# A helical minibinder for the heme-binding domain of sulfite oxidase

The target is the cytochrome b5 heme-binding domain of mouse mitochondrial sulfite oxidase. Its site is a largely helical surface where nonpolar side chains lie among charged ones.

Target sequence: PRMYSKEDVRSHNNPKTGVWVTLGSEVFDVTKFVDLHPGGPSKLMLAAGGPLEPFWALYAVHNQPHVRELLAEYKIGELN

Starting binder, 86 residues: MSVKDMSVEELYEELVKKIFKVADEILKLAKEYGEDDLYDSIRALKAVVEQDEKEGIFESLPRDILIEIIKGMDNLLEYVKRLVSQ

Predicted structure:
């Protein structure tokens, strides 16, 4: 898989640069997901440029299997 | 008292306590083990939760969702403990 640094992820924290997040060691480009879900993505922006785990625990815990399945199509690589 | 015996009001109060207790524990662990991105994320989480609490967001949630969030916060803490112990 393509490898990214934490700094690569950090620099993708807004829709203009792109919105990247991590889950464990996996990196996802969720820019298009954020654009398609304007009412829901505001909490997802909590995780922009960083880890998803805190967002999932509080705001996505009930839907984790569904969201994880959707997220799989946005994977771009892994952390170094 | 188990969460299944609590009223919705008791669950709300337990949820709020749990969020901040777990957040503070994670901040300590993240700082101790150099997990800077996690630290920043939890700081941001606390700020968002403080605003959501002021807006009554958690008070409006169904009982089963309150229980699931409480469980989710425990799972997050356990995940972080495993992360830093590797």
């Amino acid at each position: 898989p393509r490898m990214y640094s934490k700094e690569d992820v950090r620099s993708h924290n807004n829709p203009k640069t792109g919105v990247w997040v991590t889950l464990g060691s996996e990196v996802f480009d969720v820019t298009k997901f954020v654009d398609l879900h304007p009412g829901g993505p505001s909490k997802l922006m909590l995780a922009a440029g960083g880890p998803l785990e805190p967002f999932w625990a509080l705001y996505a815990v009930h839907n984790q299997p569904h969201v994880r399945e959707l997220l799989a199509e946005y994977k771009i690589g892994e952390l170094n | 008292m188990s969460v299944k015996d609590m009223s919705v009001e008791e669950l709300y109060e337990e949820l709020v306590k749990k969020i901040f207790k777990v957040a503070d524990e994670i901040l300590k662990l993240a700082k101790e083990y150099g997990e800077d991105d996690l630290y920043d994320s939890i700081r941001a989480l606390k700020a968002v939760v403080e605003q959501d609490e002021k807006e009554g967001i958690f008070e409006s949630l169904p009982r089963d969702i309150l229980i699931e969030i409480i469980k989710g916060m425990d799972n997050l803490l356990e995940y972080v403990k495993r992360l830093v112990s590797q």

All structures and binding outcomes here are computed, not measured. Each candidate derives from the current lead, initially the starting binder, and mutations always concern binder residues.

## Candidate 1

Glu35 to Asn, in a loop, and Asp37 to Glu, in helix 2, alter salt-bridge partners of target Lys6 and Arg10. Ile42 to Trp and Leu45 to Phe enlarge residues touching target Pro54 and Leu58. The candidate is far inferior by the score. No reliable pose emerges; crowding and lost charge are possible causes.

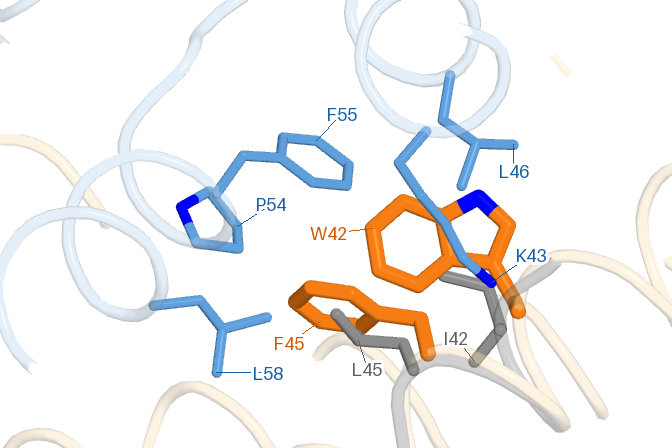
Leu45 to Phe and Ile42 to Trp (old gray, new orange) are overlaid in the new pose near target Pro54, Phe55 and Leu58 (blue). Here and below, any dashes link polar atoms that lie close in one sampled model; the text goes by what most predictions agree on, which may be fewer bonds.

## Candidate 2

Val48 to Ala trims a helix 2 contact with target Tyr59, while Gly72 to Ser extends a helix 3 position grazing target Ala57. The pair is predicted to strengthen binding and is carried forward. Binder Ser72 hydrogen-bonds to the backbone of target Ala57 and packs against Ala57 and Val61. This may outweigh the looser fit of binder Ala48, though neither mutation is tested alone.

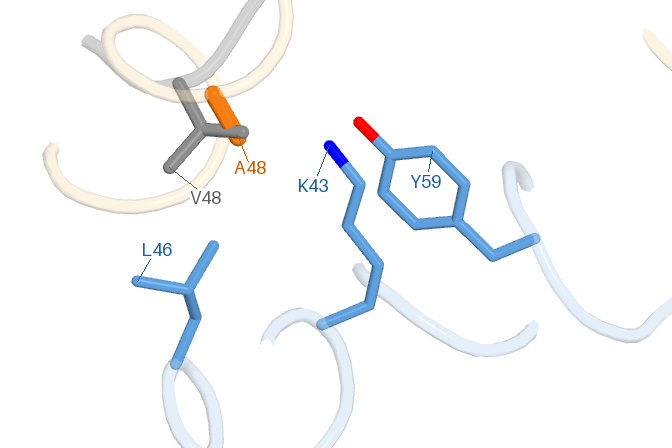
Val48 to Ala appears beside target Lys43, Leu46 and Tyr59.

## Candidate 3

Ala44 to Arg changes a residue skimming target Leu46 and Phe55, and Leu45 to Met one covering target Pro54, Phe55 and Leu58. In helix 3, Glu68 to Met alters the partner of target Val61 and His62, and Ile69 to Thr another neighbor of Leu58. Predicted binding is essentially unchanged, so the current lead stays. Binder Arg44 hydrogen-bonds to the target Leu46 backbone, while binder Ser72 trades target Ala57 for Asn63 as its hydrogen-bond partner. Gains and losses may cancel.

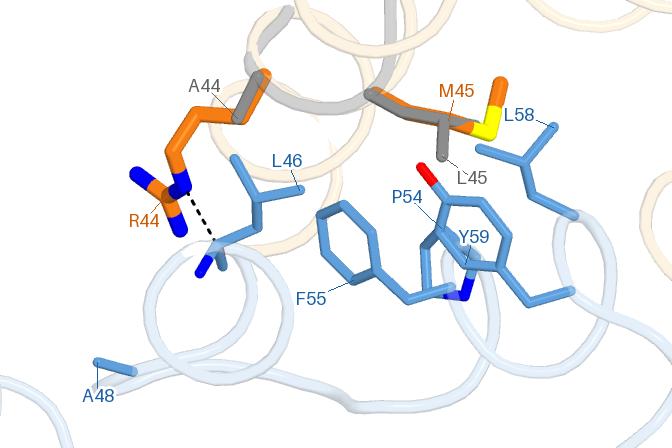
Leu45 to Met and Ala44 to Arg appear with target Leu46, Phe55 and Leu58.

## Candidate 4

Leu45 to Met and Glu68 to Met recur by themselves, at the contacts around target Leu58 and His62. They are predicted to destabilize the complex greatly. Binder Ile19, Met45 and Phe58 all lose target Leu58, and binder Asp52 loses its hydrogen bond to target Tyr59. Uncovering this patch is probably costly; the other mutations of candidate 3 apparently compensate.

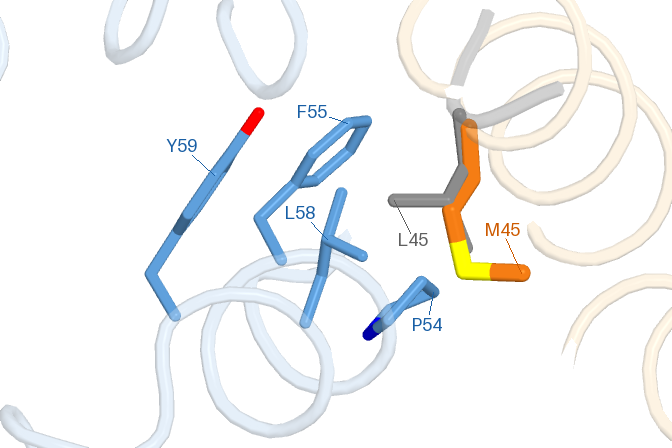
Leu45 to Met is shown with target Pro54, Phe55, Leu58 and Tyr59.

## Candidate 5

Ala48 to Val and Val49 to Ala change residues brushing target Tyr59. Ser72 to Asn lengthens the partner of target Ala57, and Arg82 to Glu lies outside the interface. This combination underperforms badly in silico. Binder Asn72 keeps the backbone hydrogen bond but loses target Val61, and binder Ile69 leaves target Leu58, suggesting that helix 3 sits less snugly.

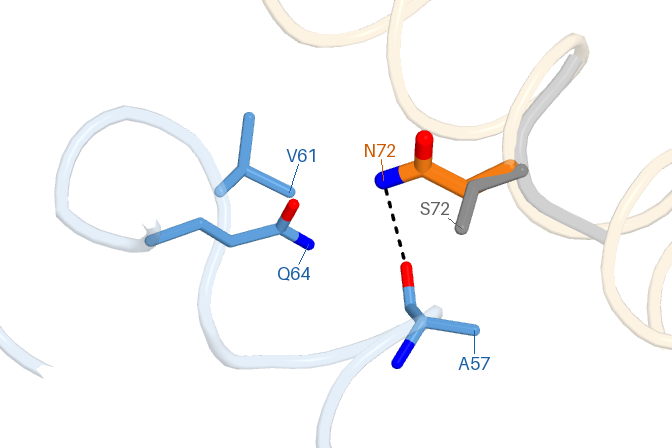
Ser72 to Asn is drawn with target Ala57, Val61 and Gln64.

## Candidate 6

Ile42 to Ala shortens a side chain resting on target Pro54, and Leu45 to Met alters the adjoining nonpolar contact. The pair is expected to reduce affinity sharply. The binder's placement becomes uncertain, perhaps because a small residue and a flexible one grip poorly in this background.

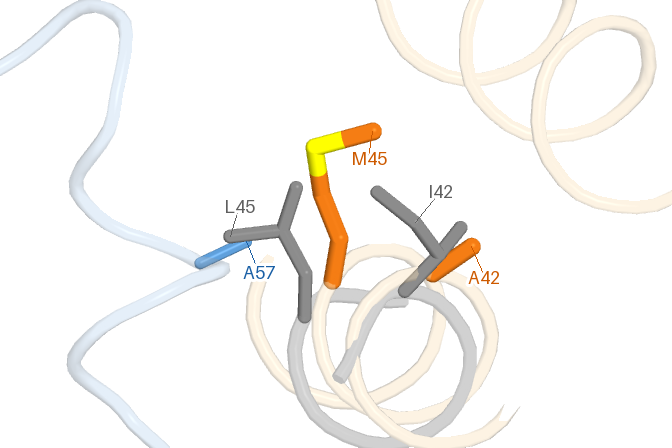
Leu45 to Met and Ile42 to Ala are overlaid in the new pose, with target Ala57.

## Candidate 7

Leu45 to Met and Ile69 to Thr both replace residues lying against target Leu58. The result is inferior by the score. Both replacements still reach Leu58, but binder Phe58 no longer does, and binder Ile65 and Glu68 leave target His62. These indirect losses may explain the decline.

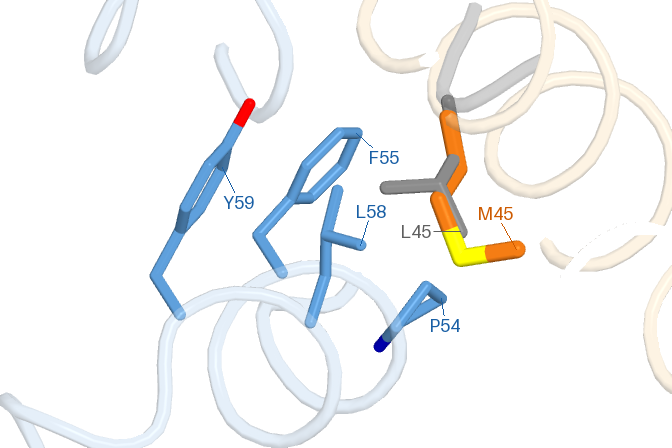
Target Pro54, Phe55, Leu58 and Tyr59 accompany Leu45 to Met.

## Candidate 8

Ile42 to Ala, Glu68 to Met and Ile69 to Thr change partners of target Pro54, His62 and Leu58, respectively. Binding is predicted to weaken greatly. Binder positions 42 and 45 both release Pro54, binder Ser41 leaves target Pro51, and nearby salt bridges rearrange. Poorer coverage of the nonpolar proline rings is a plausible cause.

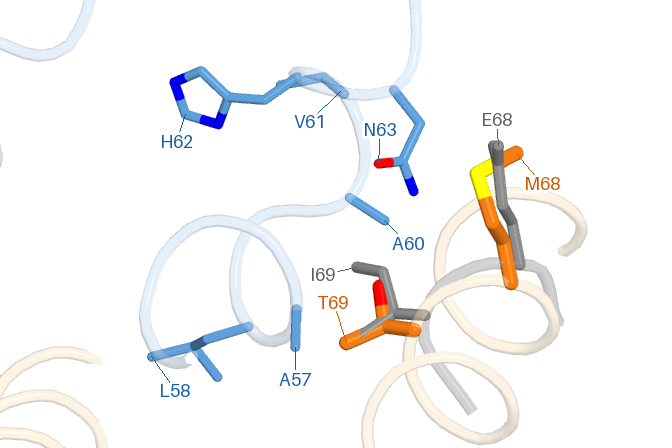
Ile69 to Thr and Glu68 to Met appear with target Leu58, Ala60 and His62.

## Candidate 9

Asp37 to Glu lengthens the partner of target Arg10. Leu38 to Met and Ala44 to Tyr alter glancing contacts near target Pro51 and Leu46, and Tyr79 to His replaces a helix 3 residue hydrogen-bonded to target Glu53. In silico, the candidate underperforms severely. Without a dependable pose, contacts cannot explain why.

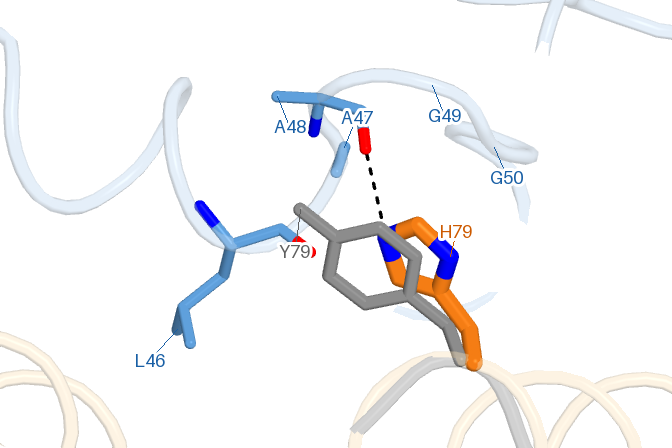
Tyr79 to His is overlaid in the new pose, with target Leu46 through Gly50.

## Candidate 10

Asp52 to Tyr replaces the helix 2 carboxylate that pairs with target Lys43 and hydrogen-bonds to target Tyr59. Tyr79 to Thr shortens the partner of target Glu53. Together they are expected to reduce affinity greatly, and no trustworthy pose results. Lost polar anchoring at either position could be responsible.

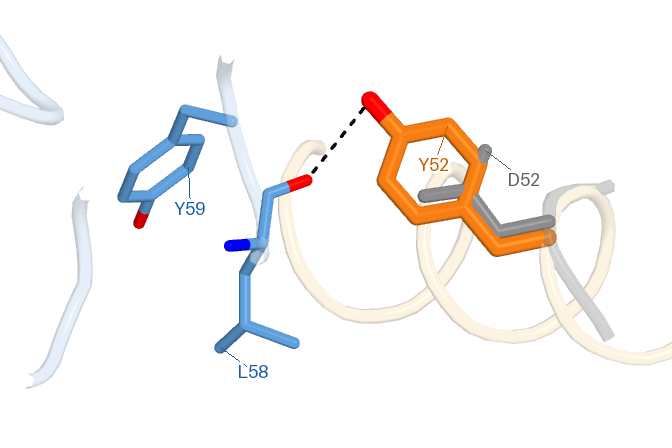
Asp52 to Tyr is overlaid in the new pose, with target Leu58 and Tyr59.

## Candidate 11

Val49 to Ala shrinks a residue grazing target Leu58 and Tyr59, and Glu68 to Met removes a charge beside target Val61 and His62. Slightly superior by the score, this becomes the current lead. Binder Met68 rests on His62, while binder Leu45 gains target Tyr59 and binder Met73 gains target Ala57. Modestly better nonpolar packing seems likely.

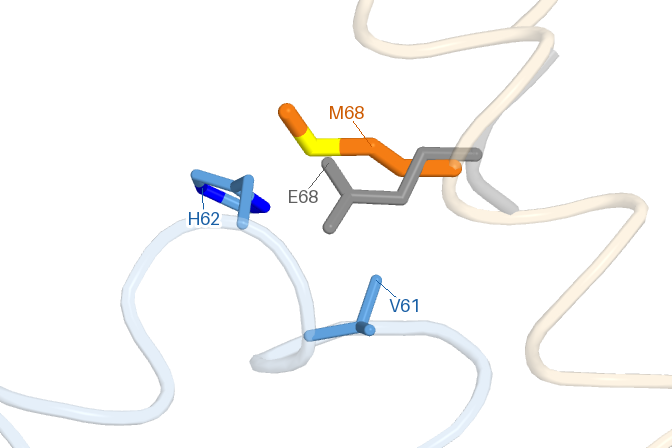
Glu68 to Met is shown beside target Val61 and His62.

## Candidate 12

Ala48 to Val, Met68 to Glu and Ile69 to Arg alter residues touching target Leu46, His62 and Leu58, respectively. The candidate is probably inferior by the score. Binder Arg69 hydrogen-bonds to target His62 and the Leu58 backbone, but binder Ser72 loses its bond to target Ala57. The new bonds may not repay that disruption.

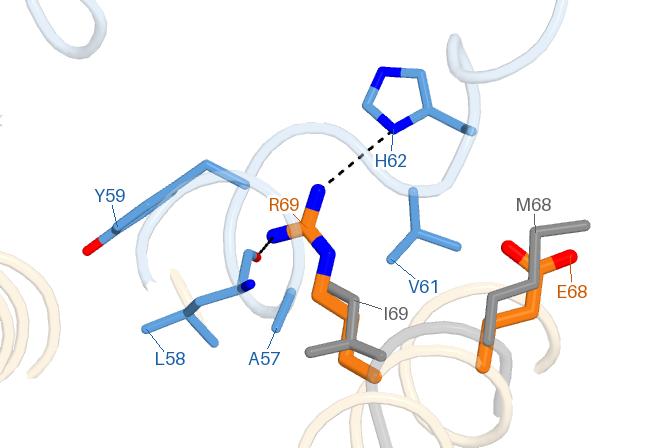
Ile69 to Arg and Met68 to Glu appear with target Leu58, Val61 and His62.

## Candidate 13

Ala44 to Arg extends a residue just reaching target Leu46, and Ile69 to Thr makes a neighbor of target Leu58 more polar. The pair is predicted to destabilize the complex. Binder Arg44 again bonds to the Leu46 backbone, but helix 2 loses packing against target Leu46 and Tyr59, which may cost more.

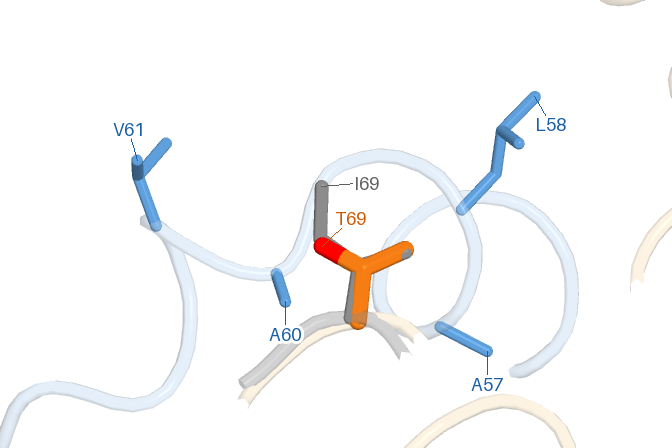
Ile69 to Thr is drawn with target Ala57, Leu58, Ala60 and Val61.

## Candidate 14

Ser41 to Phe and Ile42 to Ala redistribute bulk over target Pro51 and Pro54. Phe58 to Leu, in a loop, and Ile69 to Thr shrink partners of target Leu58. Binding is predicted to weaken drastically. No clear pose is found, so crowding at position 41 remains a conjecture.

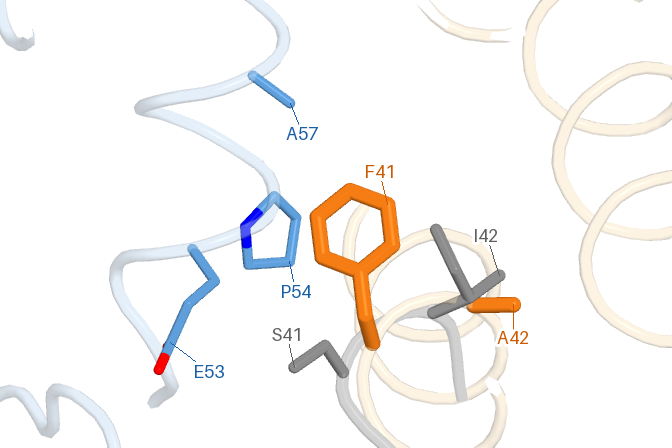
Ser41 to Phe and Ile42 to Ala are overlaid in the new pose, with target Glu53, Pro54 and Ala57.

## Candidate 15

Lys21 to Ser changes a helix 1 residue lacking steady target contact. Ile42 to Ala, Leu45 to Met and Ile69 to Thr revisit the packing around target Pro54 and Leu58. The candidate slightly outperforms the current lead in silico and replaces it. Binder Ser41 now hydrogen-bonds to the target Pro51 backbone and touches Pro54, while binder Ala44 and Met45 reach target Phe55. The smaller residue 42 may let helix 2 settle differently, but given candidates 6, 8 and 14, any benefit depends on the surrounding sequence.

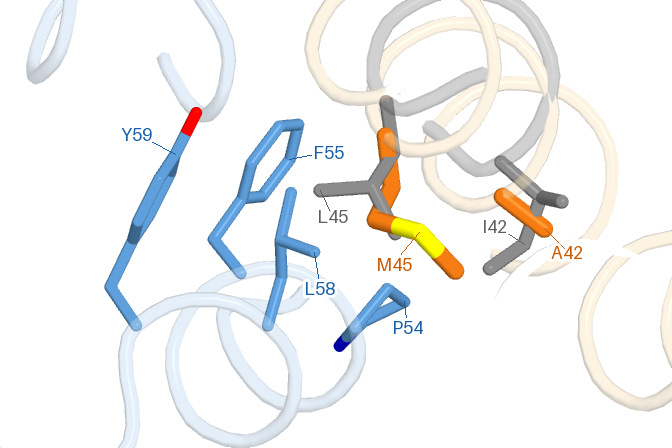
Leu45 to Met and Ile42 to Ala appear with target Pro54, Phe55 and Leu58.

## Candidate 16

Tyr33 to His and Asp64 to Asn change residues without steady target contact, while Ala44 to Arg extends one touching target Phe55. The mutations are expected to enhance affinity and are kept. Binder Arg44 retains Phe55 and hydrogen-bonds to the target Leu46 backbone. Unlike in candidates 3 and 13, the bond comes without losses elsewhere, which may explain the gain, although the other mutations could contribute.

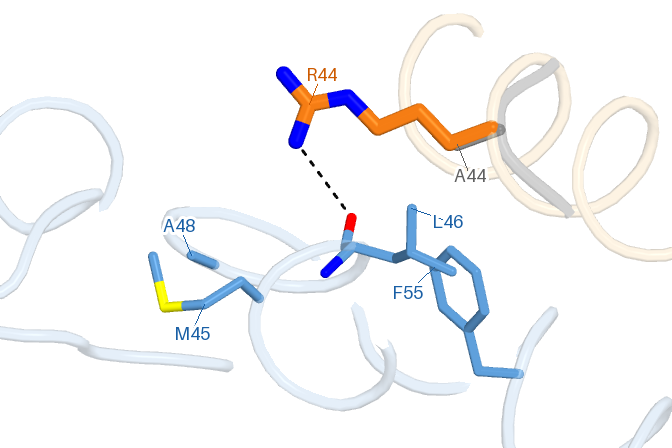
Ala44 to Arg is shown with target Leu46 and Phe55.

## What the target wants

Candidate 16 is the best design overall, far superior by the score to the starting binder.

Final sequence: MSVKDMSVEELYEELVKKIFSVADEILKLAKEHGEDDLYDSARRMKAAAEQDEKEGIFESLPRNILIMTIKSMDNLLEYVKRLVSQ

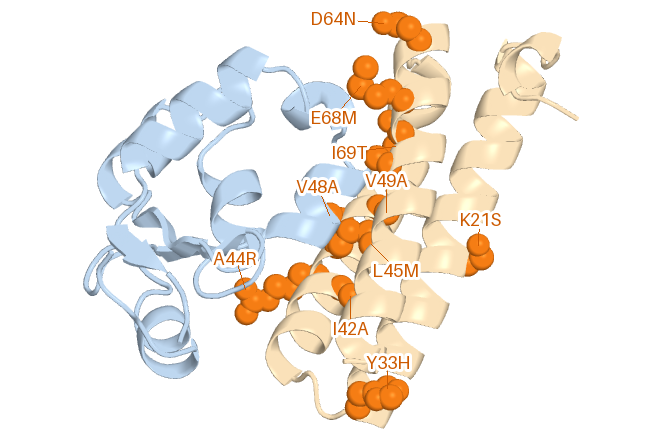
The final complex shows the target in pale blue, the binder in pale orange and the mutated side chains as orange spheres.

The predictions favor largely nonpolar coverage of target Pro54, Phe55, Ala57 and Leu58. Binder Ile19, Met45, Ala49, Phe58 and Thr69 surround Leu58, while binder Met73 and Leu76 cover Ala57. They also favor hydrogen-bond donors facing the target backbone: small serines at binder positions 41 and 72, and arginine at 44 where packing is preserved. Around this center, every lead keeps binder Glu35, Asp37 and Asp52 opposite target Lys6, Arg10 and Lys43, and binder Tyr79 opposite target Glu53.

The predictions disfavor combinations that put aromatic bulk at binder positions 41, 42, 44 or 45, remove the polar anchors, or uncover target Leu58. Binder Ala42, Met45, Met68 and Thr69 occur in both gains and losses, so each is favored only with suitable neighbors.